Target, barrier-to-autointegration factor 1 from Protacanthopterygii: MSGNKEGPPTTSQKHRDFVSEPMGNRSVRDVPGIGPAHGRTLEEKGMPRADQMLGDYLKRGRDQGQFQDNLKNTTGANAKHQRDAYNGMKEWTDNNM

Starting antibody Fv, with its heavy chain (HC) and light chain (LC) each numbered sequentially: VH: EVQLVQSGAEVKKPGESLKISCKGSGYTFTDSIIGWVRQMPGKGLEWMGIILVLFDVARYSPSFQGQVTISADKSITTAYLQWSSLKASDTAMYYCARARMEGPSPAFYLWGQGTLVTVSS VL: DIVMTQTPLSSPVTLGQPASISCRSSQSIVGSNGRIRLSWLQQRPGQPPRLLIYEASNRASGVPDRFSGSGAGTDFTLKISRVEAEDVGVYYCMQNSFLTITFGGGTKVEIK

Co-folded model of the target and the binder:
């Protein structure tokens, strides 16, 4: 499930960096769980920025299943990457909204 | 100058539509959460809903879901509250307020002057 | 929905004396980052609401230091150390947790 072999913390550095900073013009590739391949797919499908993914999350009423299903259908992301992206959006909004 | 300026008082009859406005200035409009608050005569404050301007996402208090529409027009830095069919019980003062969407800002630090809506036969 | 309960409903105060207003939430309003989503608003007669205190204890810009806020978890207090004539009005606590917002019922402060 998790590929992290370094022990604590239980969240990635990418996650901690993402949730601690303003959304601004950040790339969708900065979203936790979004690697280079999935990031490129999202860019090609018209979602190059993190704030566009945040907008999708909010338009779905912050629903975990709808958000993760859309990410899977759009990029083929596995369940862990889907959850990582959801958790990033959730914690970012908890901190900043 | 940082401010929210609301449209003027309205006198309406039941069943009529209405759209009141809240125009912002002196800040980046798209960084805004704009909220709407109702205050019935002699009563306290009631939260109606908000719009996250950047995303064009409105969220409503359960009491107001389906009763009003909240929207914004970024080109003229204006948020709106609208009814398709007013009731006499909509008679109240309506305030808009601004919070910043992100960062360490206070909740609703900026308030409009209010719009009095009177609905009577 | 988070219910915010204010007491007292009315607080008549002799000019120059302190006032204390209580607000209790039905559940914690502390976010995962530790921020307390509690504000205090003042509404003077005939005026719109004005932000006094945010995050339970921080005074908003331009608010005199006779206003102070405290509390944690579910119990919060607004204090006015010496009430002045301009402090007459209704005070509301407000929570803003995760884009859901509720107000307390208000406390009327008046000079007796």
């Amino acid at each position: 499930m998790s590929g992290n072999k370094e022990g604590p913390p239980t969240t990635s550095q990418k996650h901690r960096d993402f949730v601690s900073e303003p959304m601004g013009n950040r790339s969708v590739r900065d979203v936790p769980g979004i690697g280079p391949a999935h990031g490129r797919t999202l860019e090609e499908k018209g979602m190059p920025r993190a704030d566009q993914m945040l907008g999708d999350y909010l338009k779905r009423g912050r629903d975990q299943g709808q958000f993760q299903d859309n990410l899977k259908n759009t990029t083929g992301a596995n369940a862990k990457h889907q959850r990582d992206a959801y958790n990033g959006m959730k914690e970012w909004t908890d901190n900043n909204m | 100058e940082v401010q929210l300026v609301q449209s003027g008082a309205e006198v309406k009859k039941p069943g009529e539509s209405l759209k009141i406005s809240c125009k912002g200035s002196g800040y980046t409009f798209t960084d805004s959460i704009i909220g709407w608050v109702r205050q019935m005569p002699g009563k306290g404050l009631e939260w109606m809903g908000i719009i996250l301007v950047l995303f064009d996402v409105a969220r409503y208090s359960p009491s107001f879901q389906g009763q009003v529409t909240i929207s914004a027009d970024k080109s003229i830095t204006t948020a709106y509250l609208q009814w398709s069919s007013l009731k006499a019980s909509d008679t109240a003062m309506y305030y808009c307020a601004r919070a910043r969407m992100e960062g360490p800002s206070p909740a609703f630090y900026l308030w409009g002057q209010g719009t009095l809506v009177t609905v009577s036969s | 929905d988070i219910v915010m309960t204010q007491t007292p409903l009315s607080s008549p105060v002799t000019l120059g004396q302190p006032a204390s207003i209580s607000c209790r939430s039905s559940q914690s309003i502390v976010g995962s980052n530790g921020r307390i989503r509690l504000s205090w608003l003042q509404q003077r007669p005939g005026q719109p609401p004005r932000l006094l205190i945010y995050e339970a204890s921080n005074r908003a810009s331009g608010v005199p230091d006779r206003f102070s806020g405290s509390g944690a978890g579910t119990d919060f207090t607004l204090k006015i150390s010496r009430v002045e004539a301009e402090d007459v009005g209704v005070y509301y606590c407000m929570q803003n947790s995760f884009l859901t917002i509720t107000f307390g019922g208000g406390t009327k402060v008046e000079i007796k």

All structures here, and all verdicts on whether binding rises, falls or holds, are computed rather than measured.

## Trial 1

Could you tell me whether LC Gly31→Thr improves affinity for the target?

Prediction: Yes, affinity should improve. Glycine at this CDR-L1 position makes no lasting contact, whereas threonine grazes target Asp94. So light a touch hardly explains the gain, though replacing flexible glycine may steady the loop. This variant becomes the parent sequence.

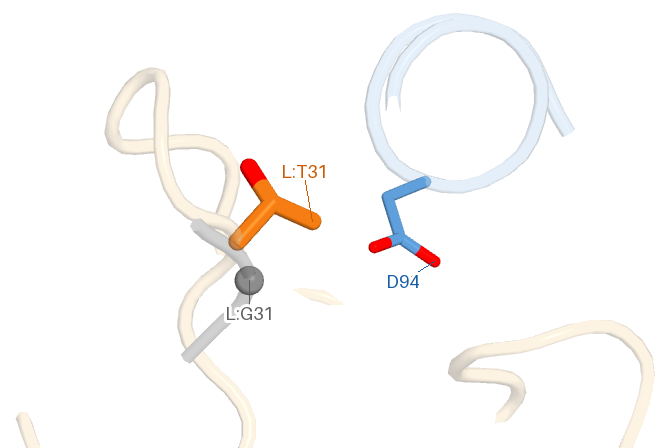
LC Gly31→Thr beside target Asp94, with the old side chain gray, the new one orange and the target blue. Only one of the repeated predictions is pictured each time, with dashes for its possible hydrogen bonds; the text goes by what most predictions agree on, which may be fewer bonds.

## Trial 2

Briefly, what does HC Phe55→Leu do to binding?

Prediction: It is expected to impair it. In CDR-H2, phenylalanine lies against target Asp51, Leu54, Gly55 and Leu58. Leucine keeps only Asp51 and Leu54, and some LC contacts shift. A broad ring probably covers the helix surface around target Gly55 better. The parent sequence stays.

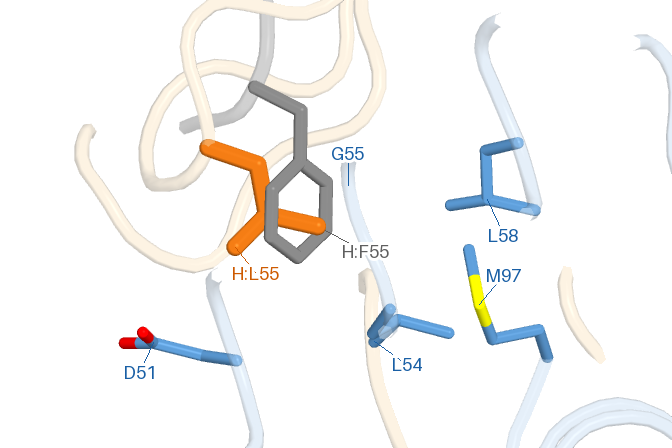
HC Phe55→Leu with target Asp51, Leu54, Gly55 and Leu58.

## Trial 3

True or false: LC Ser32→Tyr strengthens binding?

Prediction: False; modelled binding gets weaker. The CDR-L1 serine only brushes target Glu91 and Asn95, while tyrosine rests against Glu91 alone. The contacts give no clear cause, but a bulky ring may suit this polar spot poorly. Serine is retained.

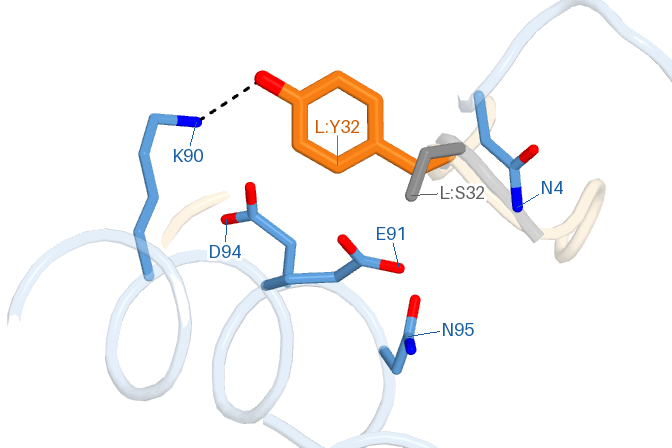
LC Ser32→Tyr with target Lys90, Glu91, Asp94 and Asn95.

## Trial 4

In what direction, if any, would HC Phe55→Val move binding?

Prediction: Downward. Valine keeps the ring's contacts with target Asp51, Leu54 and Gly55 but misses Leu58, and new packing by HC Val57 and HC Met101 does not compensate. Leucine at this position also misses target Leu58, which suggests that reaching it matters. Phenylalanine stays.

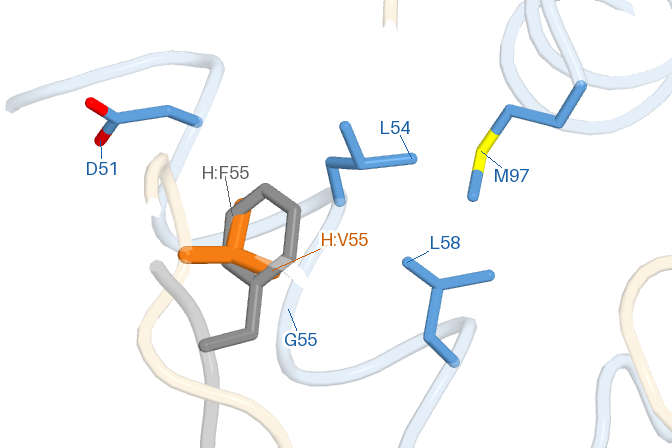
HC Phe55→Val with target Asp51, Leu54, Gly55 and Leu58.

## Trial 5

Does LC Arg37→Asn make this a better binder?

Prediction: No, it should be a far worse one. This CDR-L1 arginine hydrogen-bonds to the backbone of target Asn95 and Met97, while asparagine holds no stable contact. A long, positive side chain plausibly suits the carbonyl oxygens exposed where the target's last helix ends. The mutation is dropped.

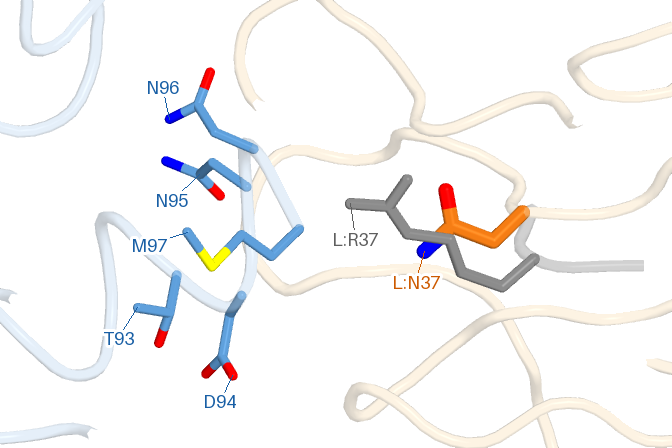
LC Arg37→Asn with target Thr93 through Met97.

## Trial 6

Might the LC Arg35→Thr variant bind more poorly?

Prediction: Yes, poorer binding is expected. LC Arg35, also in CDR-L1, donates a hydrogen bond to the backbone of target Asn95. Threonine loses touch with the target, presumably because it is too short to span the gap. The parent sequence is unchanged.

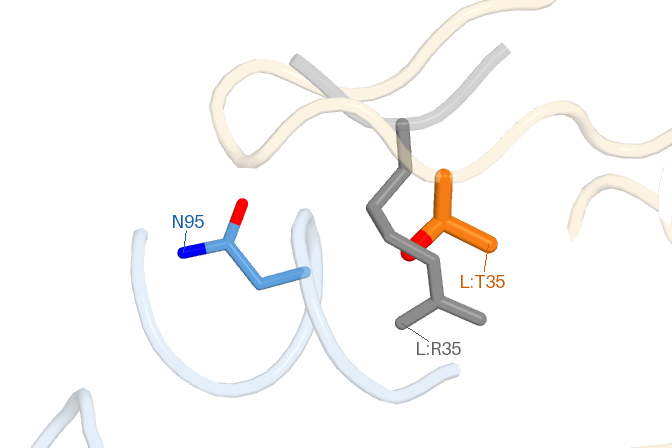
LC Arg35→Thr with target Asn95.

## Trial 7

Could you tell me whether HC Leu52→Pro improves affinity?

Prediction: No, computed affinity drops. Both residues sit against target Met97, and the variant even adds a hydrogen bond from LC Ser32 to target Glu91, so the contacts leave the loss unexplained. Proline's constrained backbone may distort CDR-H2. It is not carried forward.

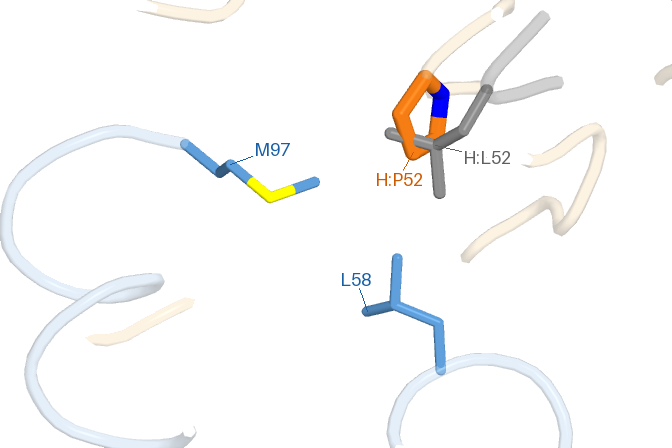
HC Leu52→Pro with target Leu58 and Met97.

## Trial 8

Briefly, what do LC Ser32→Met and LC Asn33→Ile together do to binding?

Prediction: They should impair it. Methionine keeps serine's faint contact with target Glu91 but not with Asn95, while isoleucine leans on target Asn95 as asparagine does. The larger, nonpolar pair gains no new partner, and neither mutation can be blamed alone. Both are discarded.

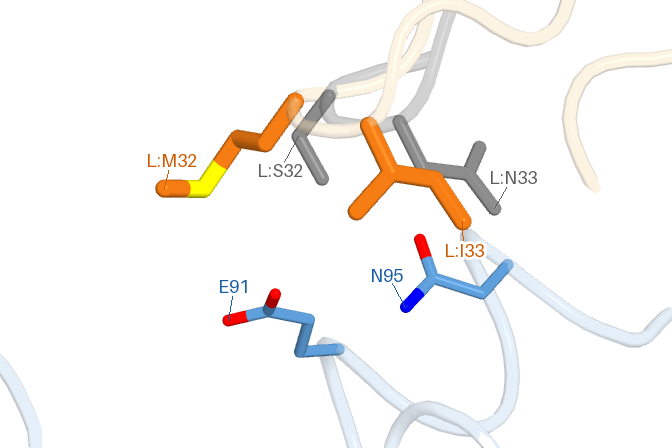
LC Ser32→Met and LC Asn33→Ile with target Glu91 and Asn95.

## Trial 9

True or false: LC Arg37→Tyr with LC Phe98→His strengthens binding?

Prediction: False; binding is expected to be much weaker. In the parent sequence, the arginine bonds to the backbone of target Asn95 and Met97, and the CDR-L3 phenylalanine meets target Asp94. The variant cannot be placed reliably on the target. Losing arginine may be enough, given trial 5, but histidine's share is unknown. Neither is kept.

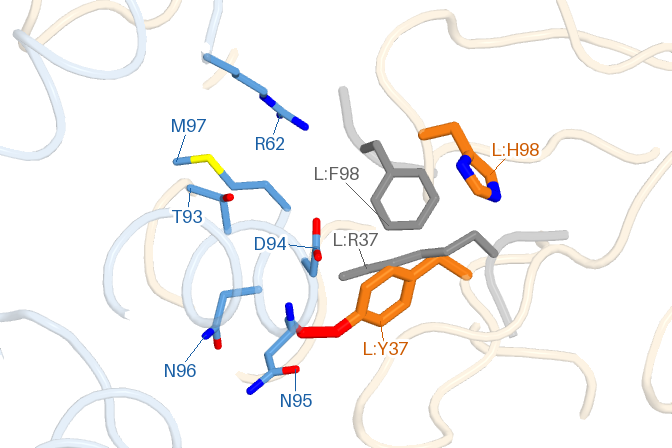
LC Arg37→Tyr and LC Phe98→His with target Arg62 and Thr93 through Met97.

## Trial 10

In what direction, if any, would LC Arg37→Trp with LC Leu99→Met move binding?

Prediction: Sharply downward. The mutations replace both the backbone-binding arginine and a CDR-L3 leucine that touches target Met97. No trustworthy complex emerges, so the new contacts are unknown. Tryptophan cannot reproduce arginine's charge or hydrogen-bond pattern, a likely cause, although methionine may contribute. The parent sequence stands.

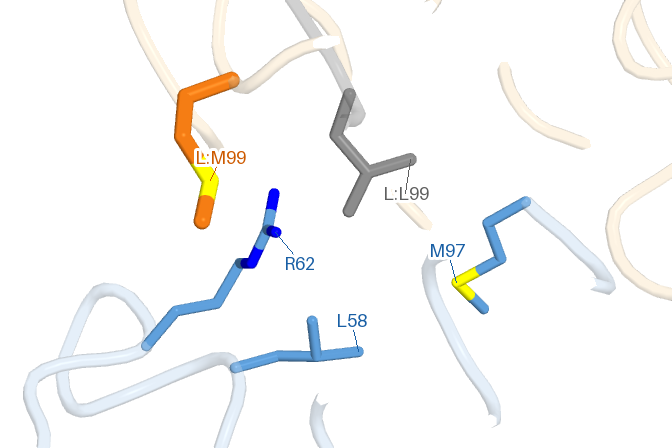
LC Leu99→Met, overlaid on the parent's pose, with target Leu58, Arg62 and Met97.

## Trial 11

Does LC Asn33→Asp make this a better binder?

Prediction: No, a far worse one is expected. Asparagine rests on target Asn95, whereas the aspartate variant has no dependable binding geometry. The side chains are similar in shape, which points to charge, perhaps repulsion from target Glu91 and Asp94 or the cost of burying a carboxylate. Aspartate is set aside.

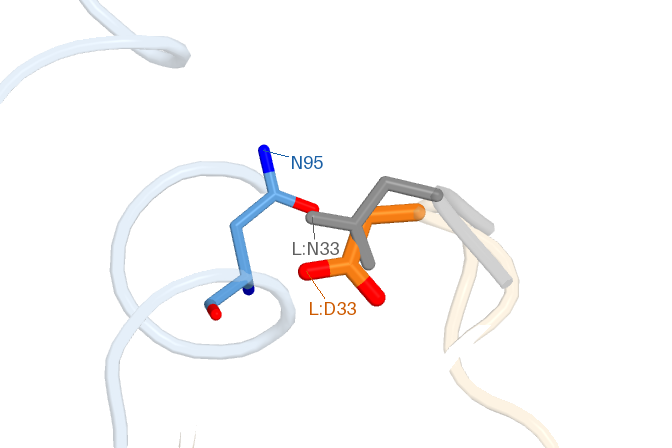
LC Asn33→Asp, overlaid on the parent's pose, with target Asn95.

## Trial 12

Might HC Leu52→Asp with LC Arg37→His bind more poorly?

Prediction: Yes, much poorer binding is expected. Aspartate puts a charge where leucine meets the nonpolar target Met97, and histidine probably lacks arginine's reach to the target backbone. Either could be costly, but the variant's placement is too uncertain to show new contacts. Both are dropped.

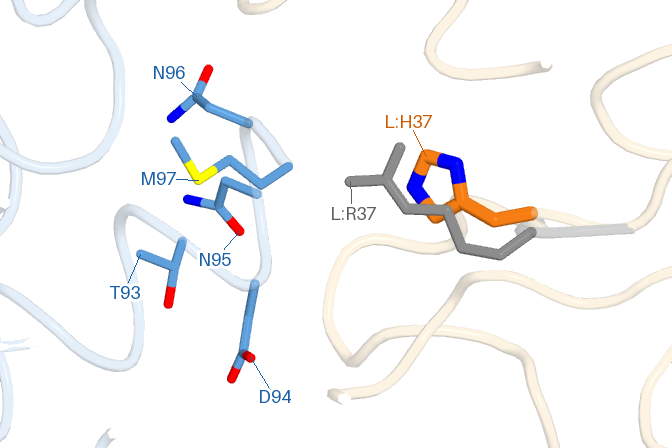
LC Arg37→His, overlaid on the parent's pose, with target Thr93 through Met97.

## Trial 13

Could you tell me whether HC Leu52→Ile with LC Phe98→Gly improves affinity?

Prediction: Yes, computed affinity improves greatly. Isoleucine keeps the contact with target Met97 and adds Leu58. Glycine gives up the ring's packing against target Asp94 and makes a backbone hydrogen bond to target Arg62, one also seen in the starting design.

Elsewhere, LC Ser32 bonds to target Glu91 and LC Leu99 meets target Thr93, while HC Glu102 stops packing against target Met23. Better nonpolar fit and a less crowded CDR-L3 may both help, but their effects cannot be separated. This variant becomes the parent sequence.

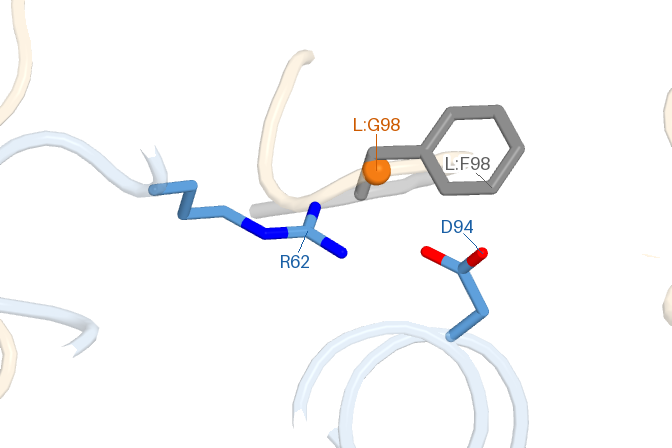
LC Phe98→Gly with target Arg62 and Asp94.

## Trial 14

Briefly, what does HC Glu102→Gly do to binding?

Prediction: It should impair it. The CDR-H3 glutamate lies against target Trp92, and glycine trades this for a main-chain hydrogen bond with target Asn96. HC Ile33 and HC Pro106 gain contact with target Met97, but LC Thr31, Arg35 and Arg37 lose contacts with target Asn95. The glutamate may therefore help seat both chains, and it is retained.

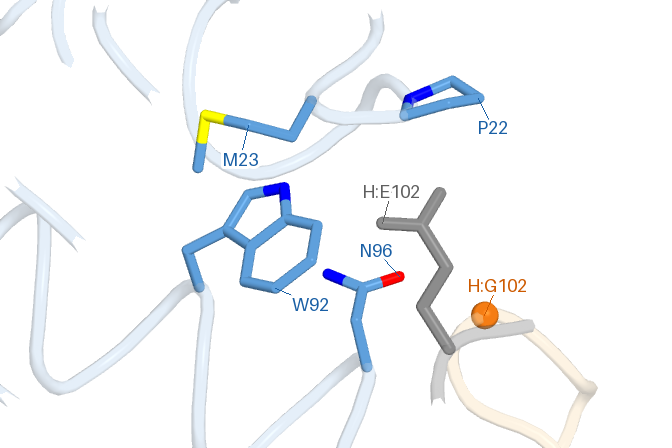
HC Glu102→Gly with target Pro22, Met23, Trp92 and Asn96.

## Trial 15

True or false: LC Asn33→Leu strengthens binding?

Prediction: True, modelled binding improves. Leucine keeps asparagine's packing against target Asn95, bonds to it through its own backbone, and reaches target Val19 and Ser20. LC Thr31 and LC Arg35 also gain contacts with target Asn95, as does HC Pro106 with target Met97.

An uncharged side chain with this reach seems to suit the site. Isoleucine makes no such extension in trial 8, though it has a companion mutation and a different parent sequence. Leucine is kept.

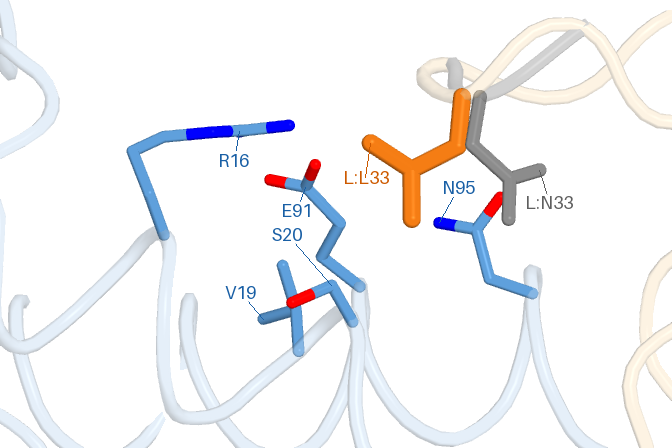
LC Asn33→Leu with target Val19, Ser20 and Asn95.

## What the predictions favor

The best design overall combines LC Gly31→Thr, LC Asn33→Leu, LC Phe98→Gly and HC Leu52→Ile, and is predicted to bind far better than the start: VH: EVQLVQSGAEVKKPGESLKISCKGSGYTFTDSIIGWVRQMPGKGLEWMGIIIVLFDVARYSPSFQGQVTISADKSITTAYLQWSSLKASDTAMYYCARARMEGPSPAFYLWGQGTLVTVSS VL: DIVMTQTPLSSPVTLGQPASISCRSSQSIVTSLGRIRLSWLQQRPGQPPRLLIYEASNRASGVPDRFSGSGAGTDFTLKISRVEAEDVGVYYCMQNSGLTITFGGGTKVEIK

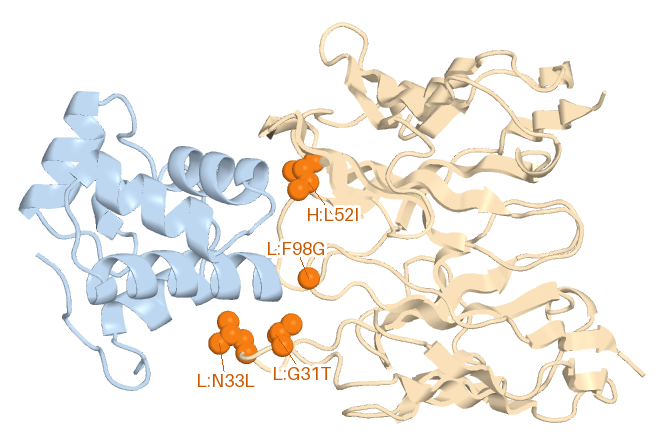
The final complex, with the target pale blue, the binder pale orange and side chains that differ from the start as orange spheres.

The predictions favor a binder that hydrogen-bonds to the target's C-terminal backbone. Arginine at LC 37 engages target Asp94, Asn95 and Met97, supported by arginine at LC 35. Around target Glu91 and Asn95, the preferred residues are threonine at LC 31, a small polar serine at LC 32, and leucine at LC 33, which extends to target Val19 and Ser20.

The target's Leu54, Gly55, Leu58 and Met97 call for nonpolar cover, including an aromatic ring at HC 55. Isoleucine at HC 52 and glycine at LC 98 are favored as a pair, and glutamate at HC 102 supplies packing against target Pro22 and Trp92.

The predictions argue most strongly against replacing LC Arg37 or putting a negative charge at LC 33. They also disfavor shortening HC Phe55, HC Glu102 or LC Arg35, adding bulk at LC 32, and placing proline at HC 52.